Target, a DUF11 domain-containing protein from Niallia circulans (possibly one domain of it): AYDPDQPLDPDEPGKDPEDPIKTPPTETEVVSSAGELSSKKAVFNANGDAIDGQKVKVGDKLTYKITAENIKEATTIVKNVKVIDNIPEGLSYVPGTLTVNGEAKDDSAVNGQVVKVDNIGSLKGGEKVEVAFTVTVT

Starting binder, a 116-residue nanobody: EVQLVESGGGLVQAGGSLRLFCAASGFTFSKYNMAWLRQAPGKRREWVALILANGNTDYADSVKDRFTISRDNAKNTVSLQMNSLKPEDTAIYFCARRDGGIPELWGQGTQVTVSS

Predicted structure:
Amino acid sequence: AYDPDQPLDPDEPGKDPEDPIKTPPTETEVVSSAGELSSKKAVFNANGDAIDGQKVKVGDKLTYKITAENIKEATTIVKNVKVIDNIPEGLSYVPGTLTVNGEAKDDSAVNGQVVKVDNIGSLKGGEKVEVAFTVTVT
Amino acid sequence: EVQLVESGGGLVQAGGSLRLFCAASGFTFSKYNMAWLRQAPGKRREWVALILANGNTDYADSVKDRFTISRDNAKNTVSLQMNSLKPEDTAIYFCARRDGGIPELWGQGTQVTVSS
């Protein structure tokens, strides 16, 4: 939280109980000055078709794409952007498939069933980040 | 801008072999996952082979053990070696850059025709 009338905790700036912008922990986590994140999540098959709500079978490959965007004016900024997603039971992360804005990232962001990308940095108003990864139906 | 240019297609008899090439430009090739897709007449486009930035590969069941995808990050190229070709492999083959596993951009394609 950020309150200009009170000093922030100098050890952890995002622990102020008055944090003005907070998103669900499983999709985004932010410490913000005047910006606001909005996020969405989509799922695609190996051909790139959106498959929202469709049935899948063991062995299928699915790609999740999570988009986070600062939806405020271009003069605003959201700092310390994080994308956190929990992979449901019955799905297994495919090593090597994590990307941020299309560029491949190492698997250190994936621990068990949790994908946590916390080195995104800042988003100015109107900017977005896309995090994608592939899972196999088990 | 981003360009993907396929080459190496042609007419080949069943049981034969063909090697496709894809030249990439306009992006940091070594950081992207790449794929080959194909589209037969009257069919939807389908993925054929995938190669990750880390070199790991995967294949559609229909081509497994017959096709081999490879990449050369020094030359910004992706290749597809196709062996034991069948008439059902007849299609336009597209090289694609993938965004997280989704084919986002692809070239004009190269025609492969396998005669019986």
């Amino acid at each position: 939280a950020y309150d200009p009338d009170q000093p922030l905790d100098p050890d952890e700036p995002g622990k102020d109980p008055e944090d003005p912008i907070k998103t669900p922990p499983t999709e985004t986590e932010v410490v913000s000055s005047a910006g606001e994140l909005s996020s969405k999540k989509a799922v695609f098959n190996a051909n790139g078709d959106a498959i929202d709500g469709q049935k899948v079978k063991v062995g299928d490959k699915l790609t999740y794409k999570i988009t986070a965007e600062n939806i405020k004016e271009a003069t605003t900024i959201v700092k310390n952007v994080k994308v956190i997603d929990n992979i449901p039971e019955g799905l297994s992360y495919v090593p090597g498939t994590l990307t941020v804005n299309g560029e491949a990232k190492d698997d250190s962001a994936v621990n068990g069933q949790v994908v946590k990308v916390d080195n995104i940095g800042s988003l100015k108003g109107g900017e977005k980040v896309e995090v994608a990864f592939t899972v196999t139906v088990t | 801008e981003v360009q993907l240019v396929e080459s190496g297609g042609g007419l080949v008899q069943a049981g034969g072999s063909l090697r496709l090439f894809c030249a990439a430009s306009g992006f940091t090739f070594s950081k992207y996952n790449m794929a080959w897709l194909r589209q037969a007449p009257g069919k939807r486009r389908e993925w054929v082979a995938l190669i990750l930035a880390n070199g790991n590969t995967d294949y559609a069941d229909s081509v497994k053990d017959r096709f081999t995808i490879s990449r050369d990050n020094a030359k910004n190229t992706v290749s597809l070696q196709m062996n034991s070709l069948k008439p059902e492999d007849t299609a336009i083959y597209f090289c694609a850059r993938r965004d997280g596993g989704i084919p986002e951009l692809w070239g004009q394609g190269t025609q492969v025709t396998v005669s019986s």

The site spanned target strand residues including F44, K61, T63 and K65, plus loop stretches A46 to G48, V94 to T99 and N101 to A104. Numbering is sequential along each chain, with no antibody scheme applied. Nothing was measured in a lab: the structures were predicted, and each outcome was called from the modelled interface. Every trial was built on the best design so far, the incumbent, and compared with it.

Trial 1 made the substitution I102L in CDR3, where isoleucine had rested against target F44, G48, T63 and K65. The variant ranked level with the start and was not kept. Leucine retained all but T63, while binder E104 lost its salt bridge to target K65. Either hydrophobic shape seemed acceptable.

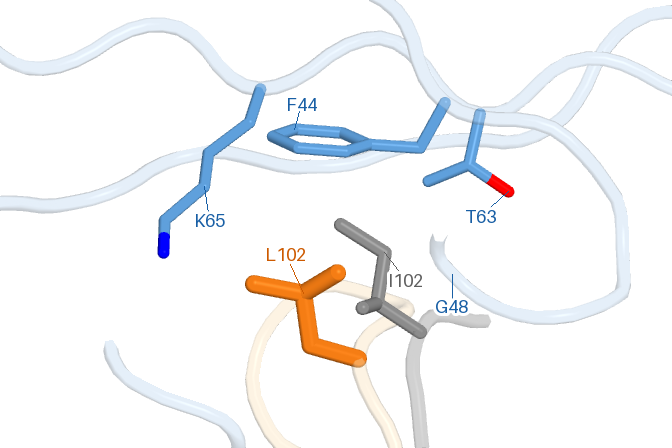
I102L beside target F44, G48, T63 and K65, with the old side chain gray, the new one orange and target residues blue. Dashes in these pictures mark polar contacts in a single prediction; some don't hold up in repeat predictions, and the text doesn't count them.

In trial 2, N33H replaced a CDR1 asparagine that only grazed target G96, T97, T99 and A104. It scored above the start and became the incumbent. Histidine hydrogen-bonded to the backbone of target G96 and T97 and lay against T99. Its larger polar ring probably bridged a gap that asparagine could not.

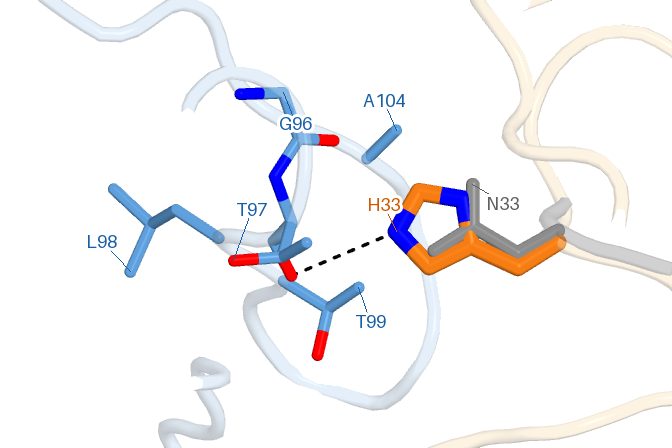
N33H with target G96 to T99 and A104.

Trial 3 combined K31Y in CDR1 with G101W in CDR3. The lysine had formed a salt bridge with target E103, while the glycine had no steady partner. The pair ranked far lower. Tyrosine preserved the packing on target E103 and a backbone hydrogen bond to A104, but not the salt bridge; tryptophan met target F44 and T63. The lost charge, the added bulk or both could have been responsible.

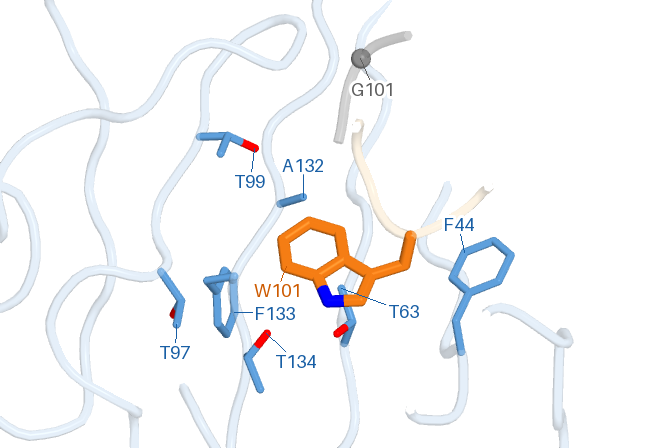
G101W near target F44, T63, T97 and T99, with the old binder laid onto the new pose.

Trial 4 tested R98L in CDR3, removing an arginine that hydrogen-bonded to the backbone of target A46. The ranking hardly moved, and the incumbent stayed. Leucine merely brushed target G102, so the arginine's bond was apparently dispensable.

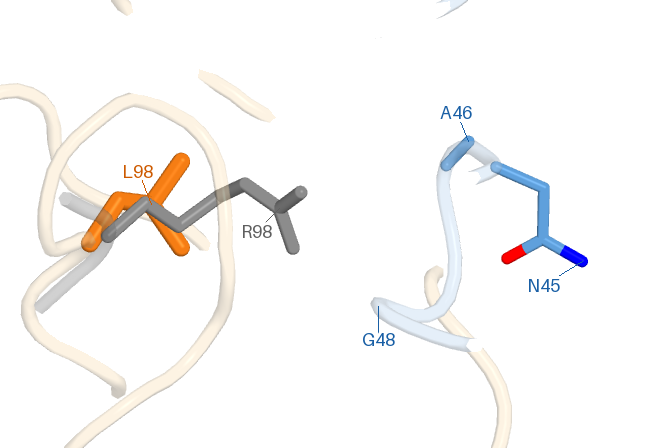
R98L with target N45, A46 and G48.

A CDR2 alanine in faint contact with target A104 was the subject of trial 5, A53L. This design scored far below the incumbent and could not be placed reliably on the target. There may have been no room for a larger side chain.

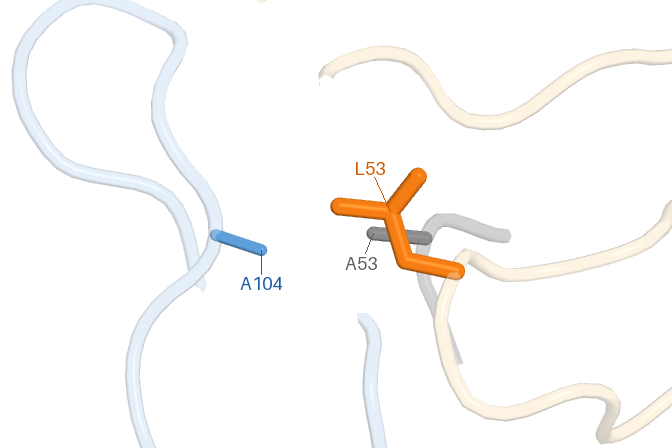
A53L next to target A104.

Next door, trial 6 applied L52N to a leucine lying on target G96 and T97. It ranked lower. Asparagine scarcely reached either residue, and although binder D99 gained a salt bridge to target K65 and a bond to the G102 backbone, it also neared the like-charged E130. Leucine's nonpolar bulk likely covered this stretch of loop better.

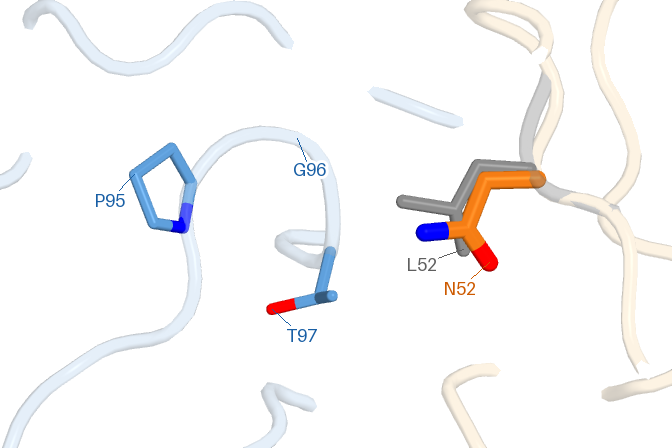
L52N with target P95, G96 and T97.

Trial 7 introduced G101N at the CDR3 glycine that lacked a steady contact. The result was a tie, and glycine stayed. Asparagine settled against target F44 and T63, while binder D99 came near target E130. A modest side chain was tolerated in this background, but its contacts brought no net gain.

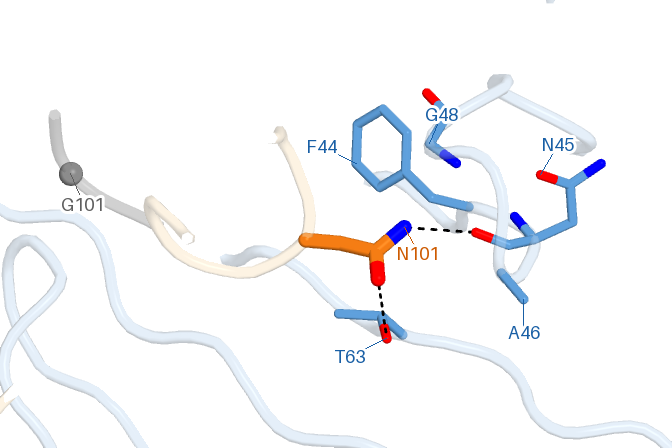
G101N near target F44, A46 and T63, with the old binder laid onto the new pose.

With H33S, trial 8 exchanged the histidine that bonded to target G96 and T97 and leaned on T99. The variant fell far below the incumbent, with no dependable pose. Serine was presumably too short to reach that backbone, consistent with histidine also outranking the smaller asparagine.

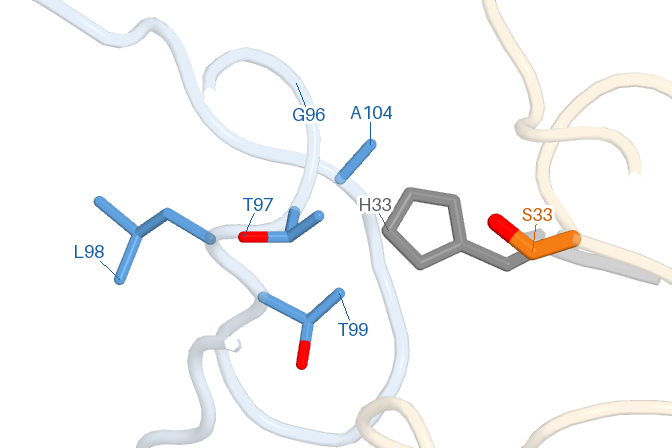
H33S with target G96 to T99 and A104.

Trial 9, Y32Q, changed a CDR1 tyrosine nestled against target G102 and E103. It scored about the same and was set aside. Glutamine hydrogen-bonded to the backbone of target G102, perhaps offsetting the lost ring packing, and binder D99 again approached target E130.

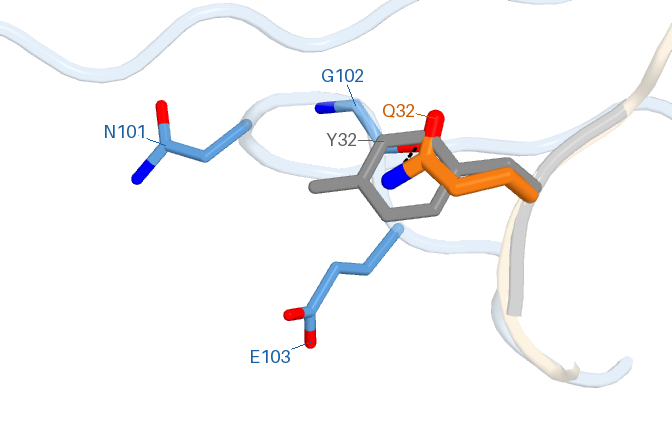
Y32Q with target N101, G102 and E103.

In trial 10, D99Q neutralized a CDR3 aspartate that, in the incumbent, only skimmed target K65 and G102. The two designs ranked alike, so aspartate remained. Glutamine made slight contact with target N101 and E130. The negative charge seemed to matter little either way.

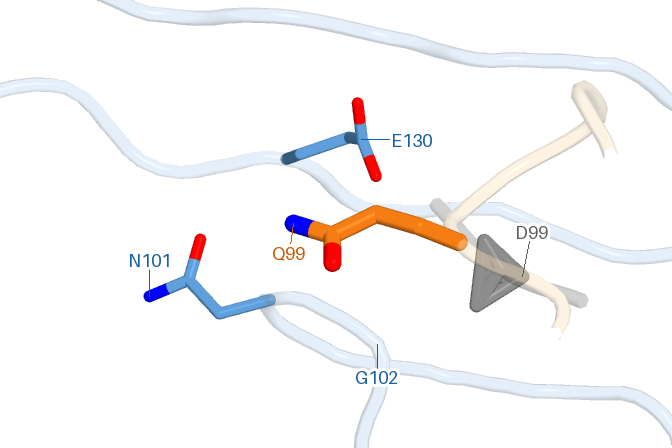
D99Q with target N101, G102 and E130.

Trial 11 made G100D, at a CDR3 glycine in light contact with target K65, T99, G102, E130 and A132. It ranked far lower, and no trustworthy pose emerged. With so many neighbors, the spot may have been too cramped for a side chain, and an acid could also have been repelled by target E130.

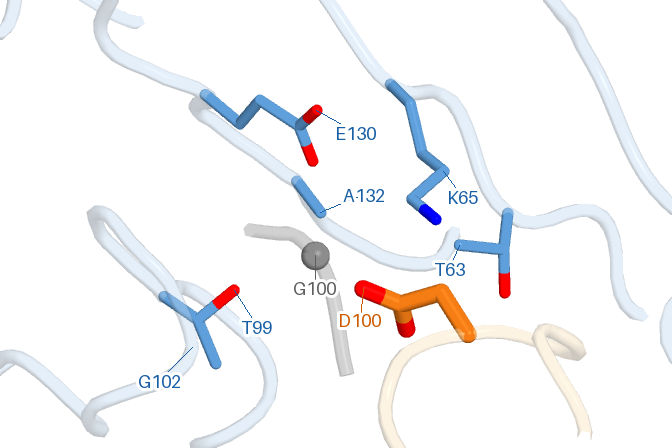
G100D among target K65, T99, G102, E130 and A132, with the variant laid onto the earlier design's pose.

Trial 12 turned to CDR2 with D58F, replacing an aspartate salt-bridged to target K61. The variant ranked higher and took over as incumbent. Phenylalanine lay against target K61 and V94, though binder D99 sat close to target E130. Lysine has a long hydrocarbon stem, and covering it together with a valine was plausibly worth more than a surface ion pair competing with water.

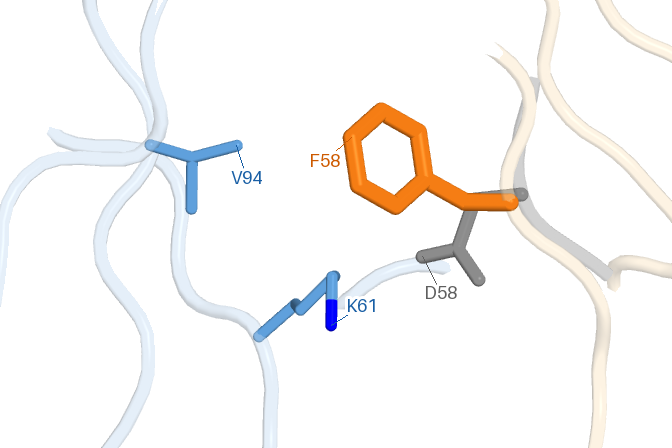
D58F with target K61 and V94.

Trial 13 tried L52R, at the leucine still resting on target G96 and T97. Far below the incumbent was where it scored, without a reliable pose. A long, charged side chain was probably a poor match for this uncharged patch.

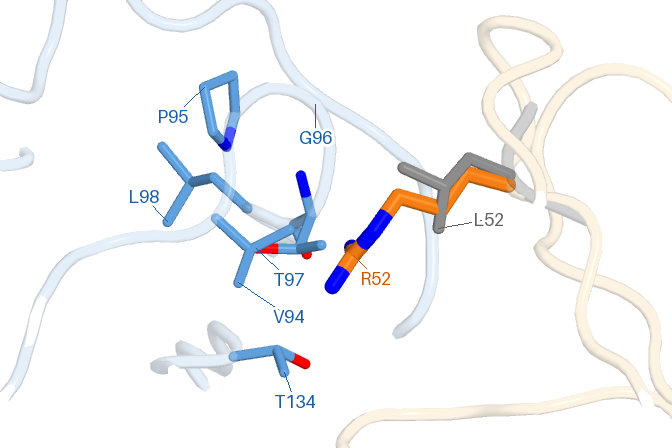
L52R near target V94 to L98 and T134, with the variant laid onto the earlier design's pose.

Trial 14 repeated L52N at that same contact with target G96 and T97, now with binder F58 present. It ranked far lower, and this time the placement was uncertain. The direction agreed with trial 6, but the contacts did not explain the steeper drop.

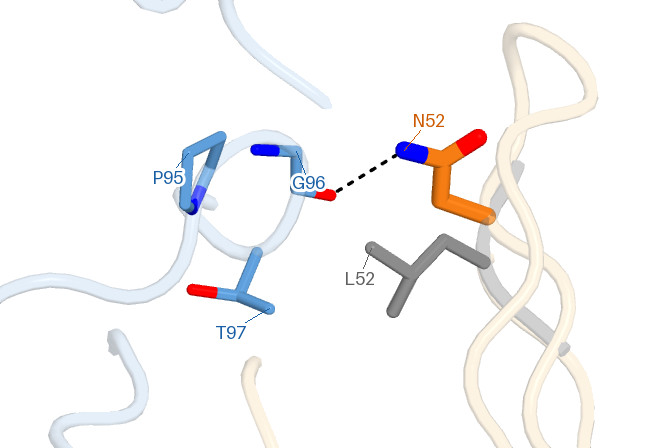
L52N alongside target P95, G96 and T97.

Trial 15 paired Y32H with L52T. The tyrosine had lain on target G102 and E103, the leucine on G96 and T97. Together they scored far below the incumbent. The pose shifted: binder H32 bonded to the backbone of target G102, binder T52 held only G96, and binder H33 picked up A104. The other results at position 52 made leucine's loss a suspect, but neither substitution was tested alone.

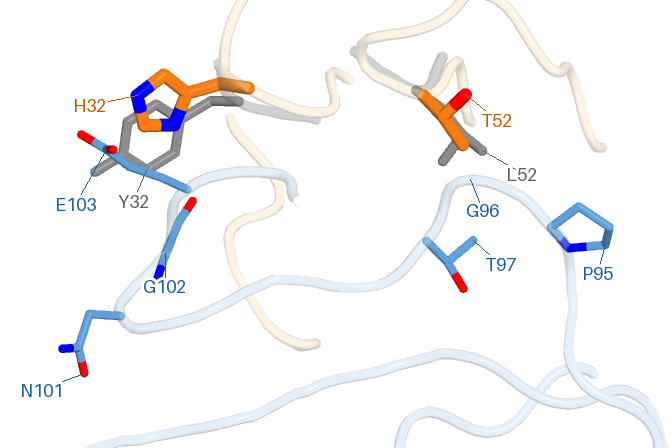
L52T and Y32H with target P95 to T97 and N101 to E103.

Two CDR3 substitutions, R98T and I102L, made up trial 16. In the incumbent, the arginine only brushed target A46, T63 and G102, and the isoleucine packed against F44 alone. The pair scored above it and was carried forward. Threonine just grazed target G102, while leucine covered F44, G48 and T63. Binder Y32 gained a hydrogen bond to the backbone of target N101, and the backbone of binder G100 gained one to target T99. The loop may have seated better, but neither change could claim the credit: I102L had been neutral earlier, and R98T was never isolated.

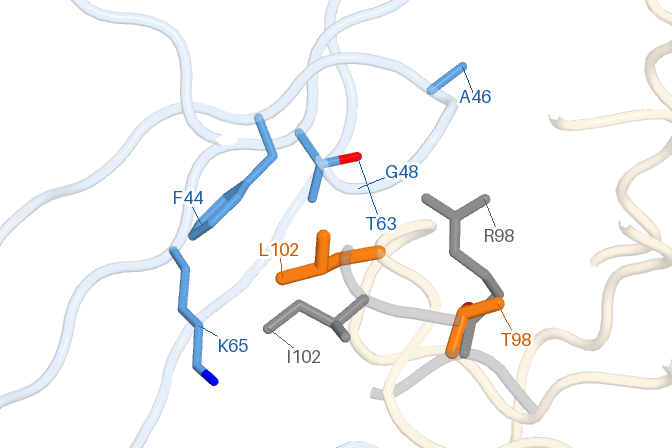
I102L and R98T with target F44, A46, G48, T63 and K65.

Trial 17 revisited G101N, where the glycine now lightly touched target T63 and T134. The design ranked far lower. Asparagine leaned on target A46, both hydrogen bonds gained in trial 16 vanished, and binder K31 lost its salt bridge to target E103. Since this substitution had been neutral in trial 7, the revised loop perhaps depended more on glycine's small size or flexibility.

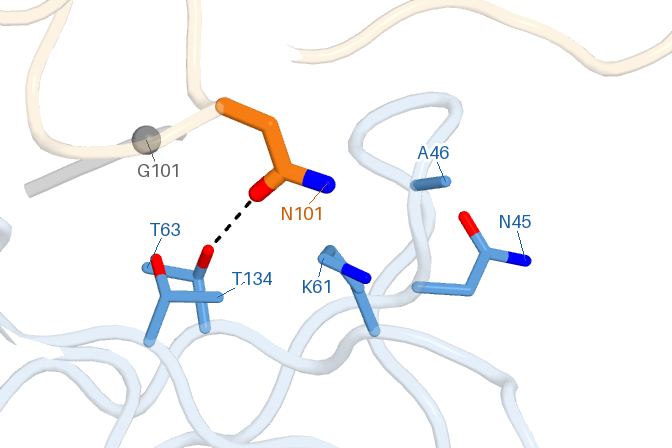
G101N with target N45, A46, K61, T63 and T134.

The best design overall came from trial 16 and carried N33H, D58F, R98T and I102L. It ranked far higher than the start, with a confidently predicted interface.

Its sequence: EVQLVESGGGLVQAGGSLRLFCAASGFTFSKYHMAWLRQAPGKRREWVALILANGNTFYADSVKDRFTISRDNAKNTVSLQMNSLKPEDTAIYFCARTDGGLPELWGQGTQVTVSS

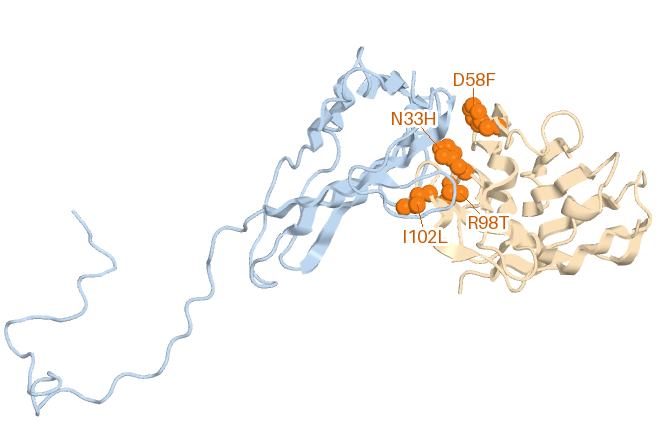
The final complex, with the target pale blue, the binder pale orange and side chains that differ from the start as orange spheres.

The predictions favored a binder that gripped the target's G96 to T99 stretch, with histidine at binder position 33 bonding to the backbone and leucine at 52 packing alongside. They preferred an aromatic ring to an acid at binder 58, over target K61 and V94, and a branched hydrophobic residue at 102, against target F44, G48 and T63. Binder K31 and E104 supplied salt bridges to target E103 and K65, and binder W47 met target A46 and N47, though none of these three was tested alone. Binder positions 32, 98 and 99 each tolerated a change.

The modelled interface argued against shrinking binder H33, putting polar or charged residues at 52, or enlarging A53. It also favored keeping glycine at binder 100 and, in the final loop, at 101, where a substitution tolerated in one background proved costly in another.